# Reading a nanobody interface with a CheW-like domain

A methionine in one of the target's loops lies against three aromatic side chains of the starting nanobody, amid a largely hydrophobic site. The target is a CheW-like domain-containing protein from a Gammaproteobacteria bacterium.

Target sequence: MSDDQIKCIVLKVNDDALLMPNASVAEIVPIKNIINVANKPVWMLGYLDWRGNSVPLISFEAMGGVRMPSLATGTVKAAVLFSIGEDKNIPYVSILMQGAPSIVSVREEDIMASEVVNNHPAIEEKIEIDGTAYSIVNIERLEELVKEVLTH

Starting nanobody: QVQLVETGGGLVQPGGSLRLSCAASGFIDNILYMGWARQVPGKGLEWVSYINYDGNAAYQDSVKGRFTISRDNAKSTVYLQMNSLKPEDTAVYYCATLYINAITRELQLSWGQGTQVTVSS

Structure prediction before any mutation:
């Protein structure tokens, strides 16, 4: 019998709950002093200053189409993610969040495939755990998409 | 704080046109996005269209080709030109802006009061 549970963080965005390993998230912070950049896709919101780093801030749901970055009124937060790619020029990426994050412990046997069609380039798979829907984030692919926008 | 004022709603026949306007005022340093969401009676709120600082826009599939979003940065105003209107477009349309507050320097989202659009014979 396997006792393999993975602690995952759930990041809420508009109409979705993003699932990733808890270790992937460096910090969840208020967003201040965003520096806009010109000539970028609608999902590239700009840069935030985080611990001396210029970190790209993106709208995850806007990468997948028409969905807006957030419906929350007032101050919004970012989840800063560790880079897992080989390009040291992009050590972090951040995602605009809606609502409070949560932690779930996930066992492989509790995961059920979702019938929802996945049209998002950085979602690995849509799943259900105990009837609750989640989207597993492909962090490598997310990083690649951001890198493509930031390089000349 | 920031105030958003929508205008341009009303009653129109199917196939008709309306132009919504939304002006933002208050302590705004920078506007990242302006956009429109709509509330169909008995249903949830859904995004219709949004436009970033550079004028790059996104549209819900059901309105592509019929609706056009634009902005006037000098007036801090966003417009939604709605053509070939259908009864399914009947909703309260809300303006929203994602902006940097000039006082707190924080990213904030604000909504307008909404404007009714009714498409009916």
């Amino acid at each position: 019998m396997s006792d393999d549970q993975i602690k995952c963080i759930v990041l809420k965005v508009n109409d979705d709950a993003l699932l990733m390993p808890n270790a992937s998230v460096a910090e969840i912070v208020p967003i201040k002093n965003i520096i806009n950049v010109a000539n970028k896709p609608v999902w590239m919101l700009g840069y935030l200053d985080w611990r001396g780093n210029s970190v790209p801030l993106i709208s995850f749901e806007a990468m997948g189409g028409v969905r807006m970055p957030s419906l929350a009124t007032g101050t919004v937060k970012a989840a800063v993610l560790f880079s897992i790619g080989e390009d040291k020029n992009i050590p972090y990426v951040s995602i605009l969040m809606q609502g409070a994050p949560s932690i779930v412990s996930v066992r492989e046997e509790d995961i059920m495939a979702s019938e929802v069609v996945n049209n998002h380039p950085a979602i690995e798979e849509k799943i259900e755990i105990d009837g609750t829907a989640y989207s597993i984030v492909n962090i490598e692919r997310l990083e690649e998409l951001v890198k493509e926008v930031l390089t000349h | 704080q920031v105030q958003l004022v929508e205008t341009g709603g009303g009653l129109v026949q199917p196939g008709g046109s309306l132009r919504l306007s939304c002006a933002a005022s208050g302590f705004i340093d920078n506007i990242l996005y302006m956009g429109w969401a709509r509330q169909v009676p008995g249903k949830g709120l859904e995004w219709v269209s949004y436009i970033n600082y550079d004028g790059n826009a996104a549209y819900q599939d059901s309105v592509k080709g019929r609706f056009t979003i634009s902005r006037d940065n000098a007036k801090s105003t966003v417009y939604l030109q709605m053509n070939s209107l259908k009864p399914e477009d009947t909703a309260v349309y809300y303006c929203a802006t994602l902006y940097i507050n000039a006082i707190t320097r924080e990213l904030q989202l604000s909504w307008g009061q909404g404007t009714q659009v009714t498409v009916s014979s």

All structures and outcomes here are computed, so treat them as plausible predictions that no measurement has confirmed.

Each round makes swaps in the reference, the best design so far. Swapped residues belong to the binder, and the partners they touch belong to the target. Numbering runs sequentially along each chain, not by an antibody scheme.

## Round 1: I100M and L109A

In CDR3, I100 rests on target I34, while L109 touches L71 and makes a backbone hydrogen bond with G74. What do methionine and alanine do here?

Result: The design ranks higher and becomes the reference. M100 spans K32, N33 and I34, and A109 keeps both of leucine's partners. Methionine's reach may help, though neither swap is isolated.

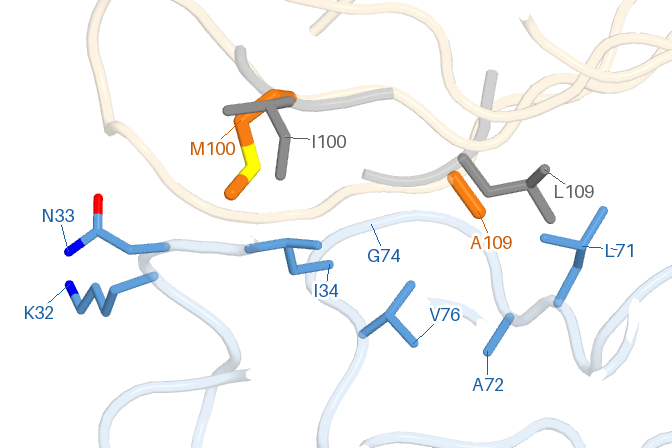
I100M and L109A near target K32, I34, L71 and G74, with old side chains gray, new ones orange and target residues blue. Each close-up shows one of several predicted models, with close polar atoms joined by dashes; the discussion ignores those that don't recur across predictions.

## Round 2: L32D

L32 in CDR1 leans on target I34. How does a charged aspartate compare?

Result: The ranking is about level, and the reference stays. D32 only grazes N36, suggesting that leucine's contact is dispensable.

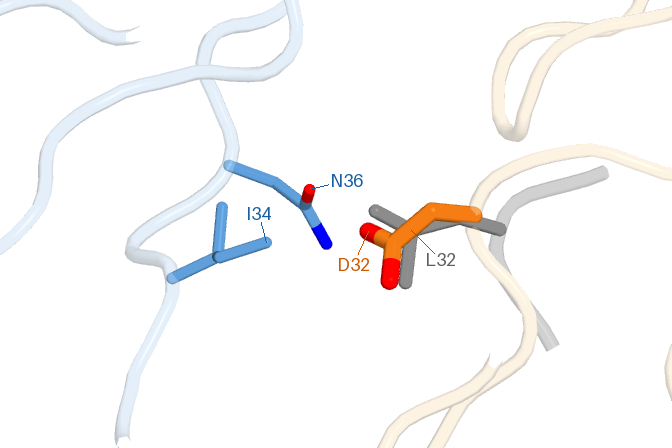
L32D beside target I34 and N36.

## Round 3: L32H and L98D

L32 touches target I34, and L98 in CDR3 touches L71. What if both turn polar?

Result: Predicted binding is far weaker, with no reliable placement of the binder. Since position 32 tolerates aspartate, the likelier cause is the charge at 98 facing a hydrophobic surface.

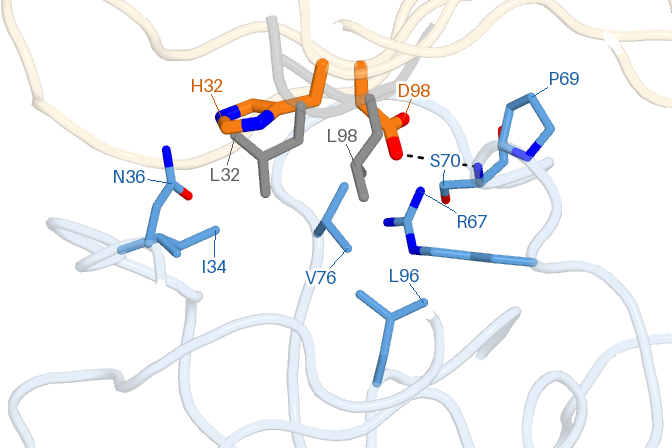
L32H and L98D with target I34, P69, V76 and L96.

## Round 4: Y50F and A96P

Y50 in CDR2 lies against target V42, V66, R67 and M68 and hydrogen-bonds to R67's backbone. A96 in CDR3 touches M68. What comes of removing the hydroxyl and adding a proline?

Result: This pair ranks higher and is carried forward. F50 keeps the packing without the hydrogen bond, and P96 still meets M68. The hydroxyl appears unnecessary, and proline may stiffen the base of CDR3.

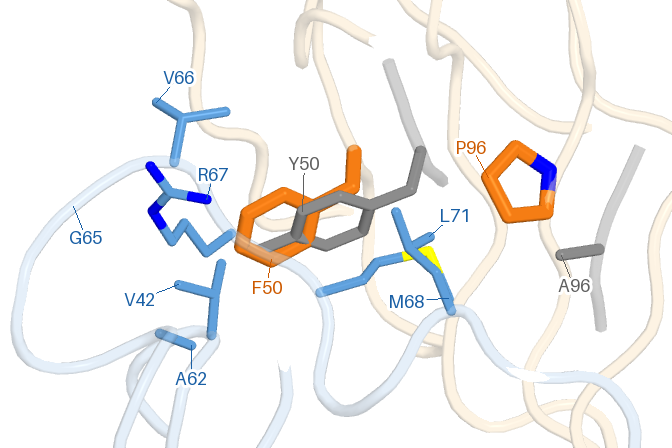
Y50F and A96P among target V42, V66, R67 and M68.

## Round 5: P96I and A109L

P96 touches target M68, and A109 bonds through its backbone to G74. How do larger hydrophobic residues fare?

Result: The design ranks lower. I96 keeps M68 and L109 adds S70, but binder Q108 loses contact with G74. Added bulk or lost rigidity may shift the loop.

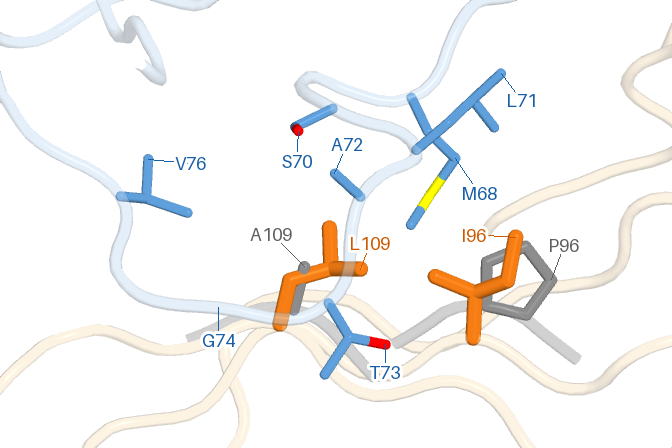
P96I and A109L near target M68, S70 and G74.

## Round 6: F50D and R105Y

F50 covers the patch around target V42 and M68, while R105 in CDR3 brushes I31 and K32. What happens with aspartate and tyrosine?

Result: Predicted binding weakens. D50 forms a salt bridge with R67, and Y105 stays peripheral. The charge pair probably cannot replace the ring's broad packing.

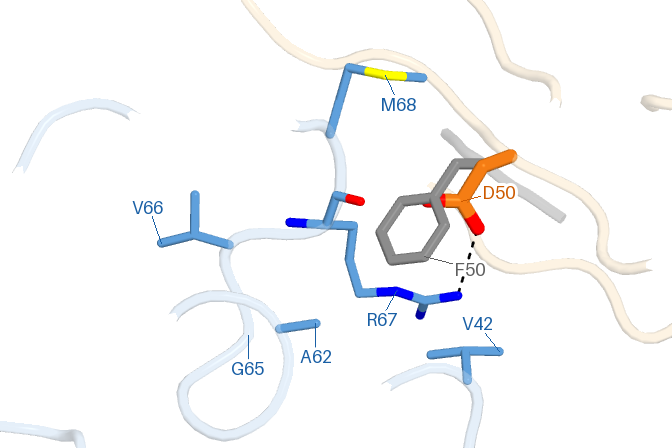
F50D facing target V42, V66, R67 and M68.

## Round 7: Y59Q and L107W

Y59 in CDR2 skims target V66. L107 in CDR3 nestles against I31, I34 and V76, with backbone hydrogen bonds to I31 and V76. What do glutamine and tryptophan change?

Result: The variant ranks below the reference. Q59 still skims V66, while W107 loses the I31 bond and the V76 packing. Tryptophan may be too large to keep the backbone aligned.

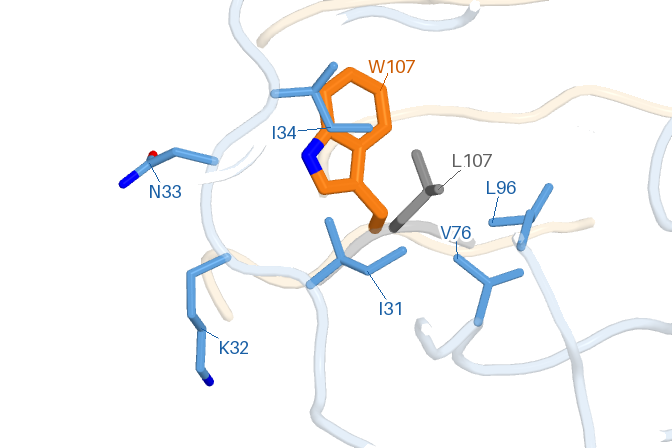
L107W among target I31, I34 and V76.

## Round 8: A58Q

A58 in CDR2 hardly reaches target V66. Does a longer side chain matter?

Result: Predicted binding is essentially unchanged, so the swap is not kept. Q58 reaches V42, but that contact apparently adds little alone.

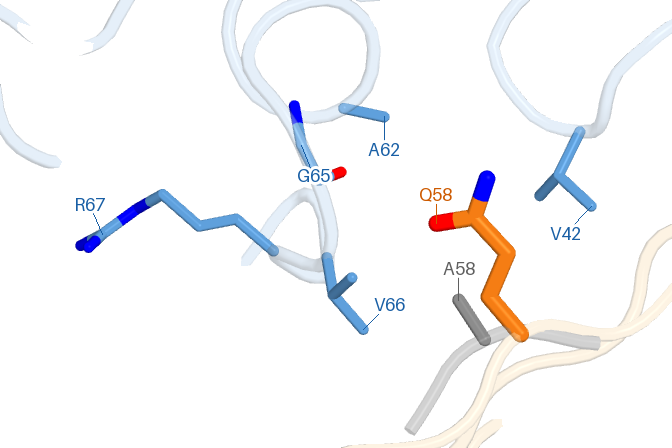
A58Q near target V42 and V66.

## Round 9: E106H and L107F

E106 in CDR3 touches and hydrogen-bonds to target T75, and L107 sits among I31, I34 and V76. How do two rings fare?

Result: The design ranks far lower. H106 trades T75 for K32. F107 keeps both backbone bonds, but its side chain leaves V76 and adds K32 and N33. Loosening the hold on T75 and V76 together may explain the drop.

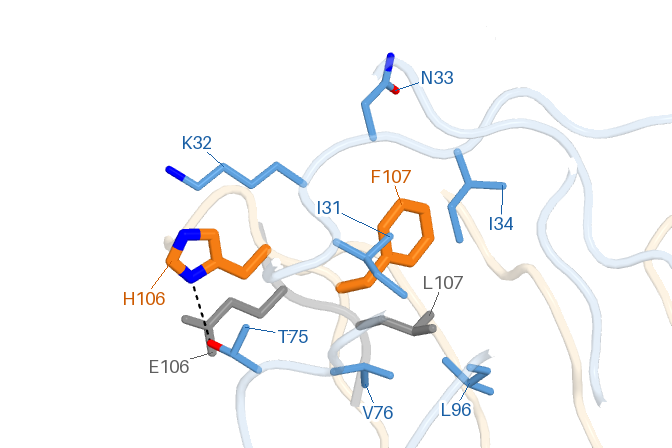
E106H and L107F with target I31, K32, T75 and V76.

## Round 10: P96Y and L98H

P96 meets target M68, and L98 now lies against P69 and V76. What follows from tyrosine and histidine?

Result: Modelled binding is weaker. Y96 only grazes P69 and S70, as H98 does V76 and L96. These rings seem to fit less snugly than the aliphatic residues.

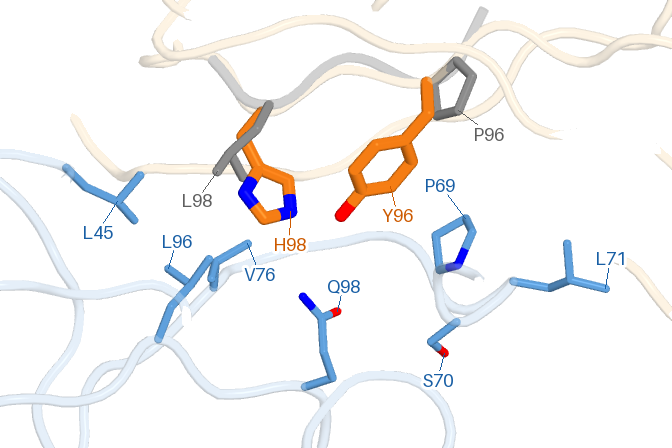
P96Y and L98H near target P69, S70, V76 and L96.

## Round 11: P96Q and R105W

P96 rests on target M68, and R105 lightly touches I31 and K32. What about glutamine and tryptophan?

Result: The pair ranks lower, although Q96 keeps M68 and gains a hydrogen bond to L71's backbone. W105 makes only glancing contact. The contacts do not explain the loss, but proline's rigidity may be missed.

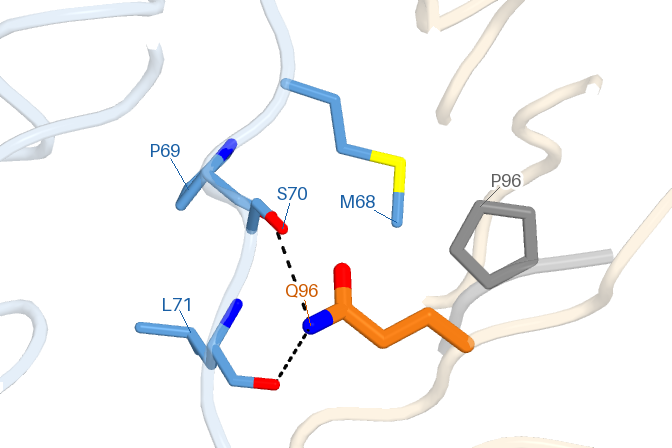
P96Q beside target M68 and L71.

## Round 12: N56D and M100I

N56 in CDR2 hydrogen-bonds to the backbone of target K40, and M100 now touches K32. What do an acid and a return to isoleucine bring?

Result: Predicted binding is weaker. D56 loses the bond, perhaps because aspartate lacks asparagine's hydrogen-bond donor, and I100 shifts to I34. Either change could be responsible.

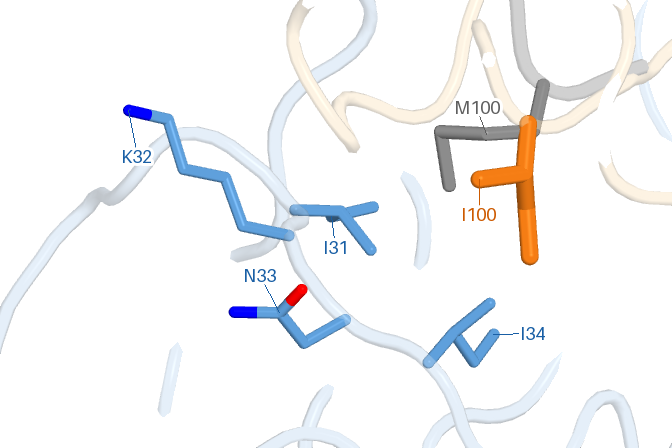
M100I near target K32 and I34.

## Round 13: A58Q and Y59M

A58 and Y59 both sit at the fringe of target V66. What happens when they change together?

Result: The design ranks higher and is the new reference. Q58 meets V42, while M59 has no lasting target contact. Since A58Q alone is neutral, Y59M seems to matter, by itself or with Q58, though the contacts do not show why.

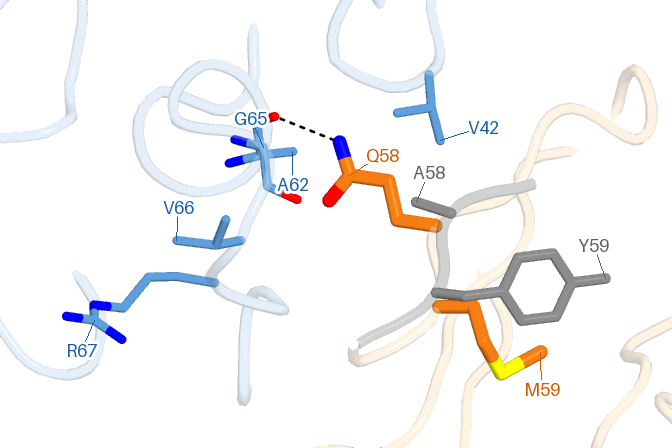
A58Q and Y59M near target V42 and V66.

## Round 14: L32M and E106Y

In this reference, L32 touches target I34 and L45, while E106 touches T75 and forms a salt bridge with K32. How do methionine and tyrosine compare?

Result: They rank lower. M32 adds N36, and Y106 lies against P30, K32 and T75. Losing the salt bridge may outweigh the extra packing.

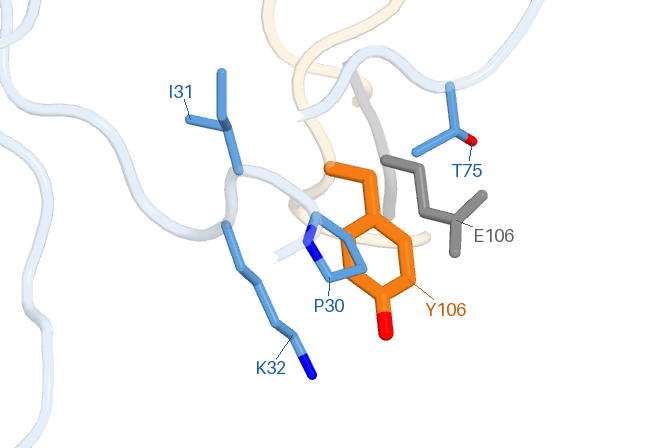
E106Y among target P30, K32 and T75.

## Round 15: A109N and S110E

A109 holds its backbone bond to target G74, and its CDR3 neighbour S110 brushes T73. What do larger polar residues do?

Result: Computed binding weakens. N109 adds a hydrogen bond to A72's backbone and E110 stays marginal, while binder L98 loses V76. The new bond may not repay the disturbed packing.

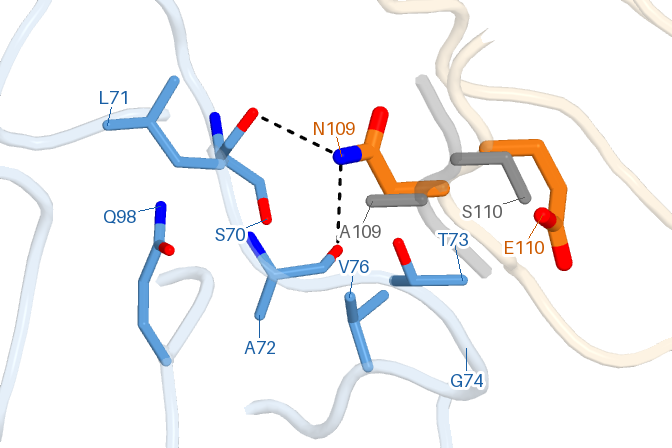
A109N and S110E along target A72, T73 and G74.

## Round 16: F50Y and L107E

F50 touches target V42, A62 and M68, and L107 fills the space by I31, I34 and V76. What if the hydroxyl returns and leucine becomes glutamate?

Result: The design ranks far lower, and no dependable complex emerges. Earlier designs accommodate Y50, so a charge in the hydrophobic seat of 107 is the likelier cause.

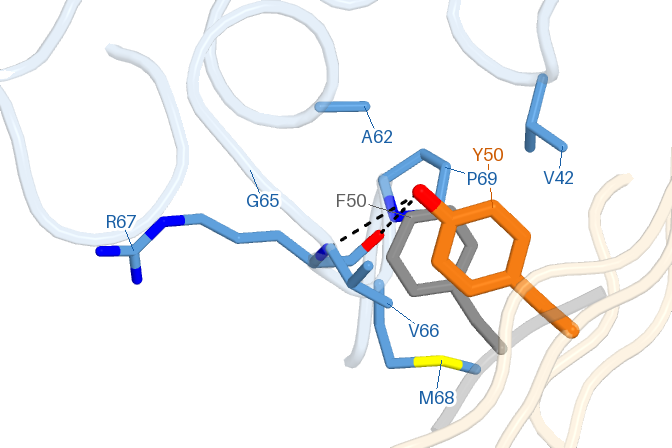
F50Y near target V42, A62 and M68.

## Round 17: L32Y

L32 lies against target I34 and L45. How does tyrosine fare?

Result: Predicted binding is stronger, and the swap is kept. Y32 touches I34, and binder M100 gains contact with I31. The ring may help settle the neighbouring CDR3.

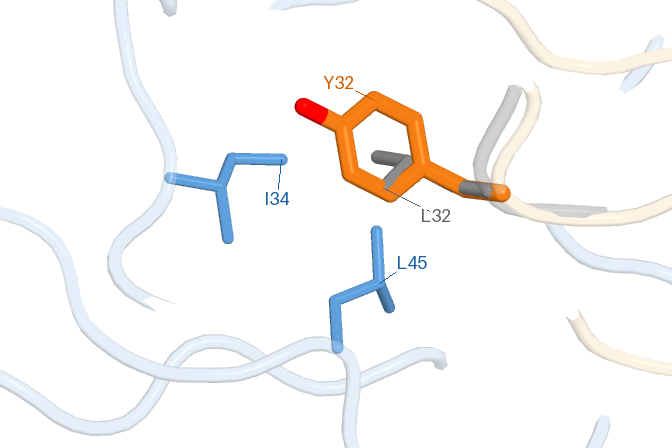
L32Y beside target I34 and L45.

## What this target wants

The best design comes from round 17 and carries L32Y, Y50F, A58Q, Y59M, A96P, I100M and L109A. It ranks far above the start, with a confidently predicted interface.

Final nanobody: QVQLVETGGGLVQPGGSLRLSCAASGFIDNIYYMGWARQVPGKGLEWVSFINYDGNAQMQDSVKGRFTISRDNAKSTVYLQMNSLKPEDTAVYYCPTLYMNAITRELQASWGQGTQVTVSS

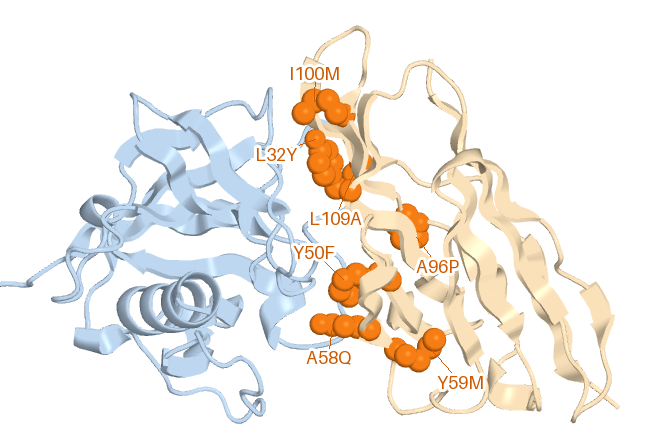
The final complex, with the target pale blue, the binder pale orange and side chains that differ from the start as orange spheres.

The predictions favor aromatic cover for the target's V42 and M68 patch, supplied by binder Y33, W47 and F50, with tyrosine at 32 against target I34. Nearby, they favor glutamine at 58 paired with methionine at 59.

In CDR3, they favor proline at 96 and leucines at 98 and 107 against target M68, L71, V76 and I31. Backbone hydrogen bonds from binder 107 and 109 hold the loop along the target. The preferred designs also have a flexible methionine at 100, a small alanine at 109, and glutamate at 106 near target T75 and K32.

The predictions disfavor acids at binder 50, 98 and 107, rings at 106 and 107, and trading snug packing for an extra polar bond. Most of these preferences come from paired swaps, so each position's share remains an inference.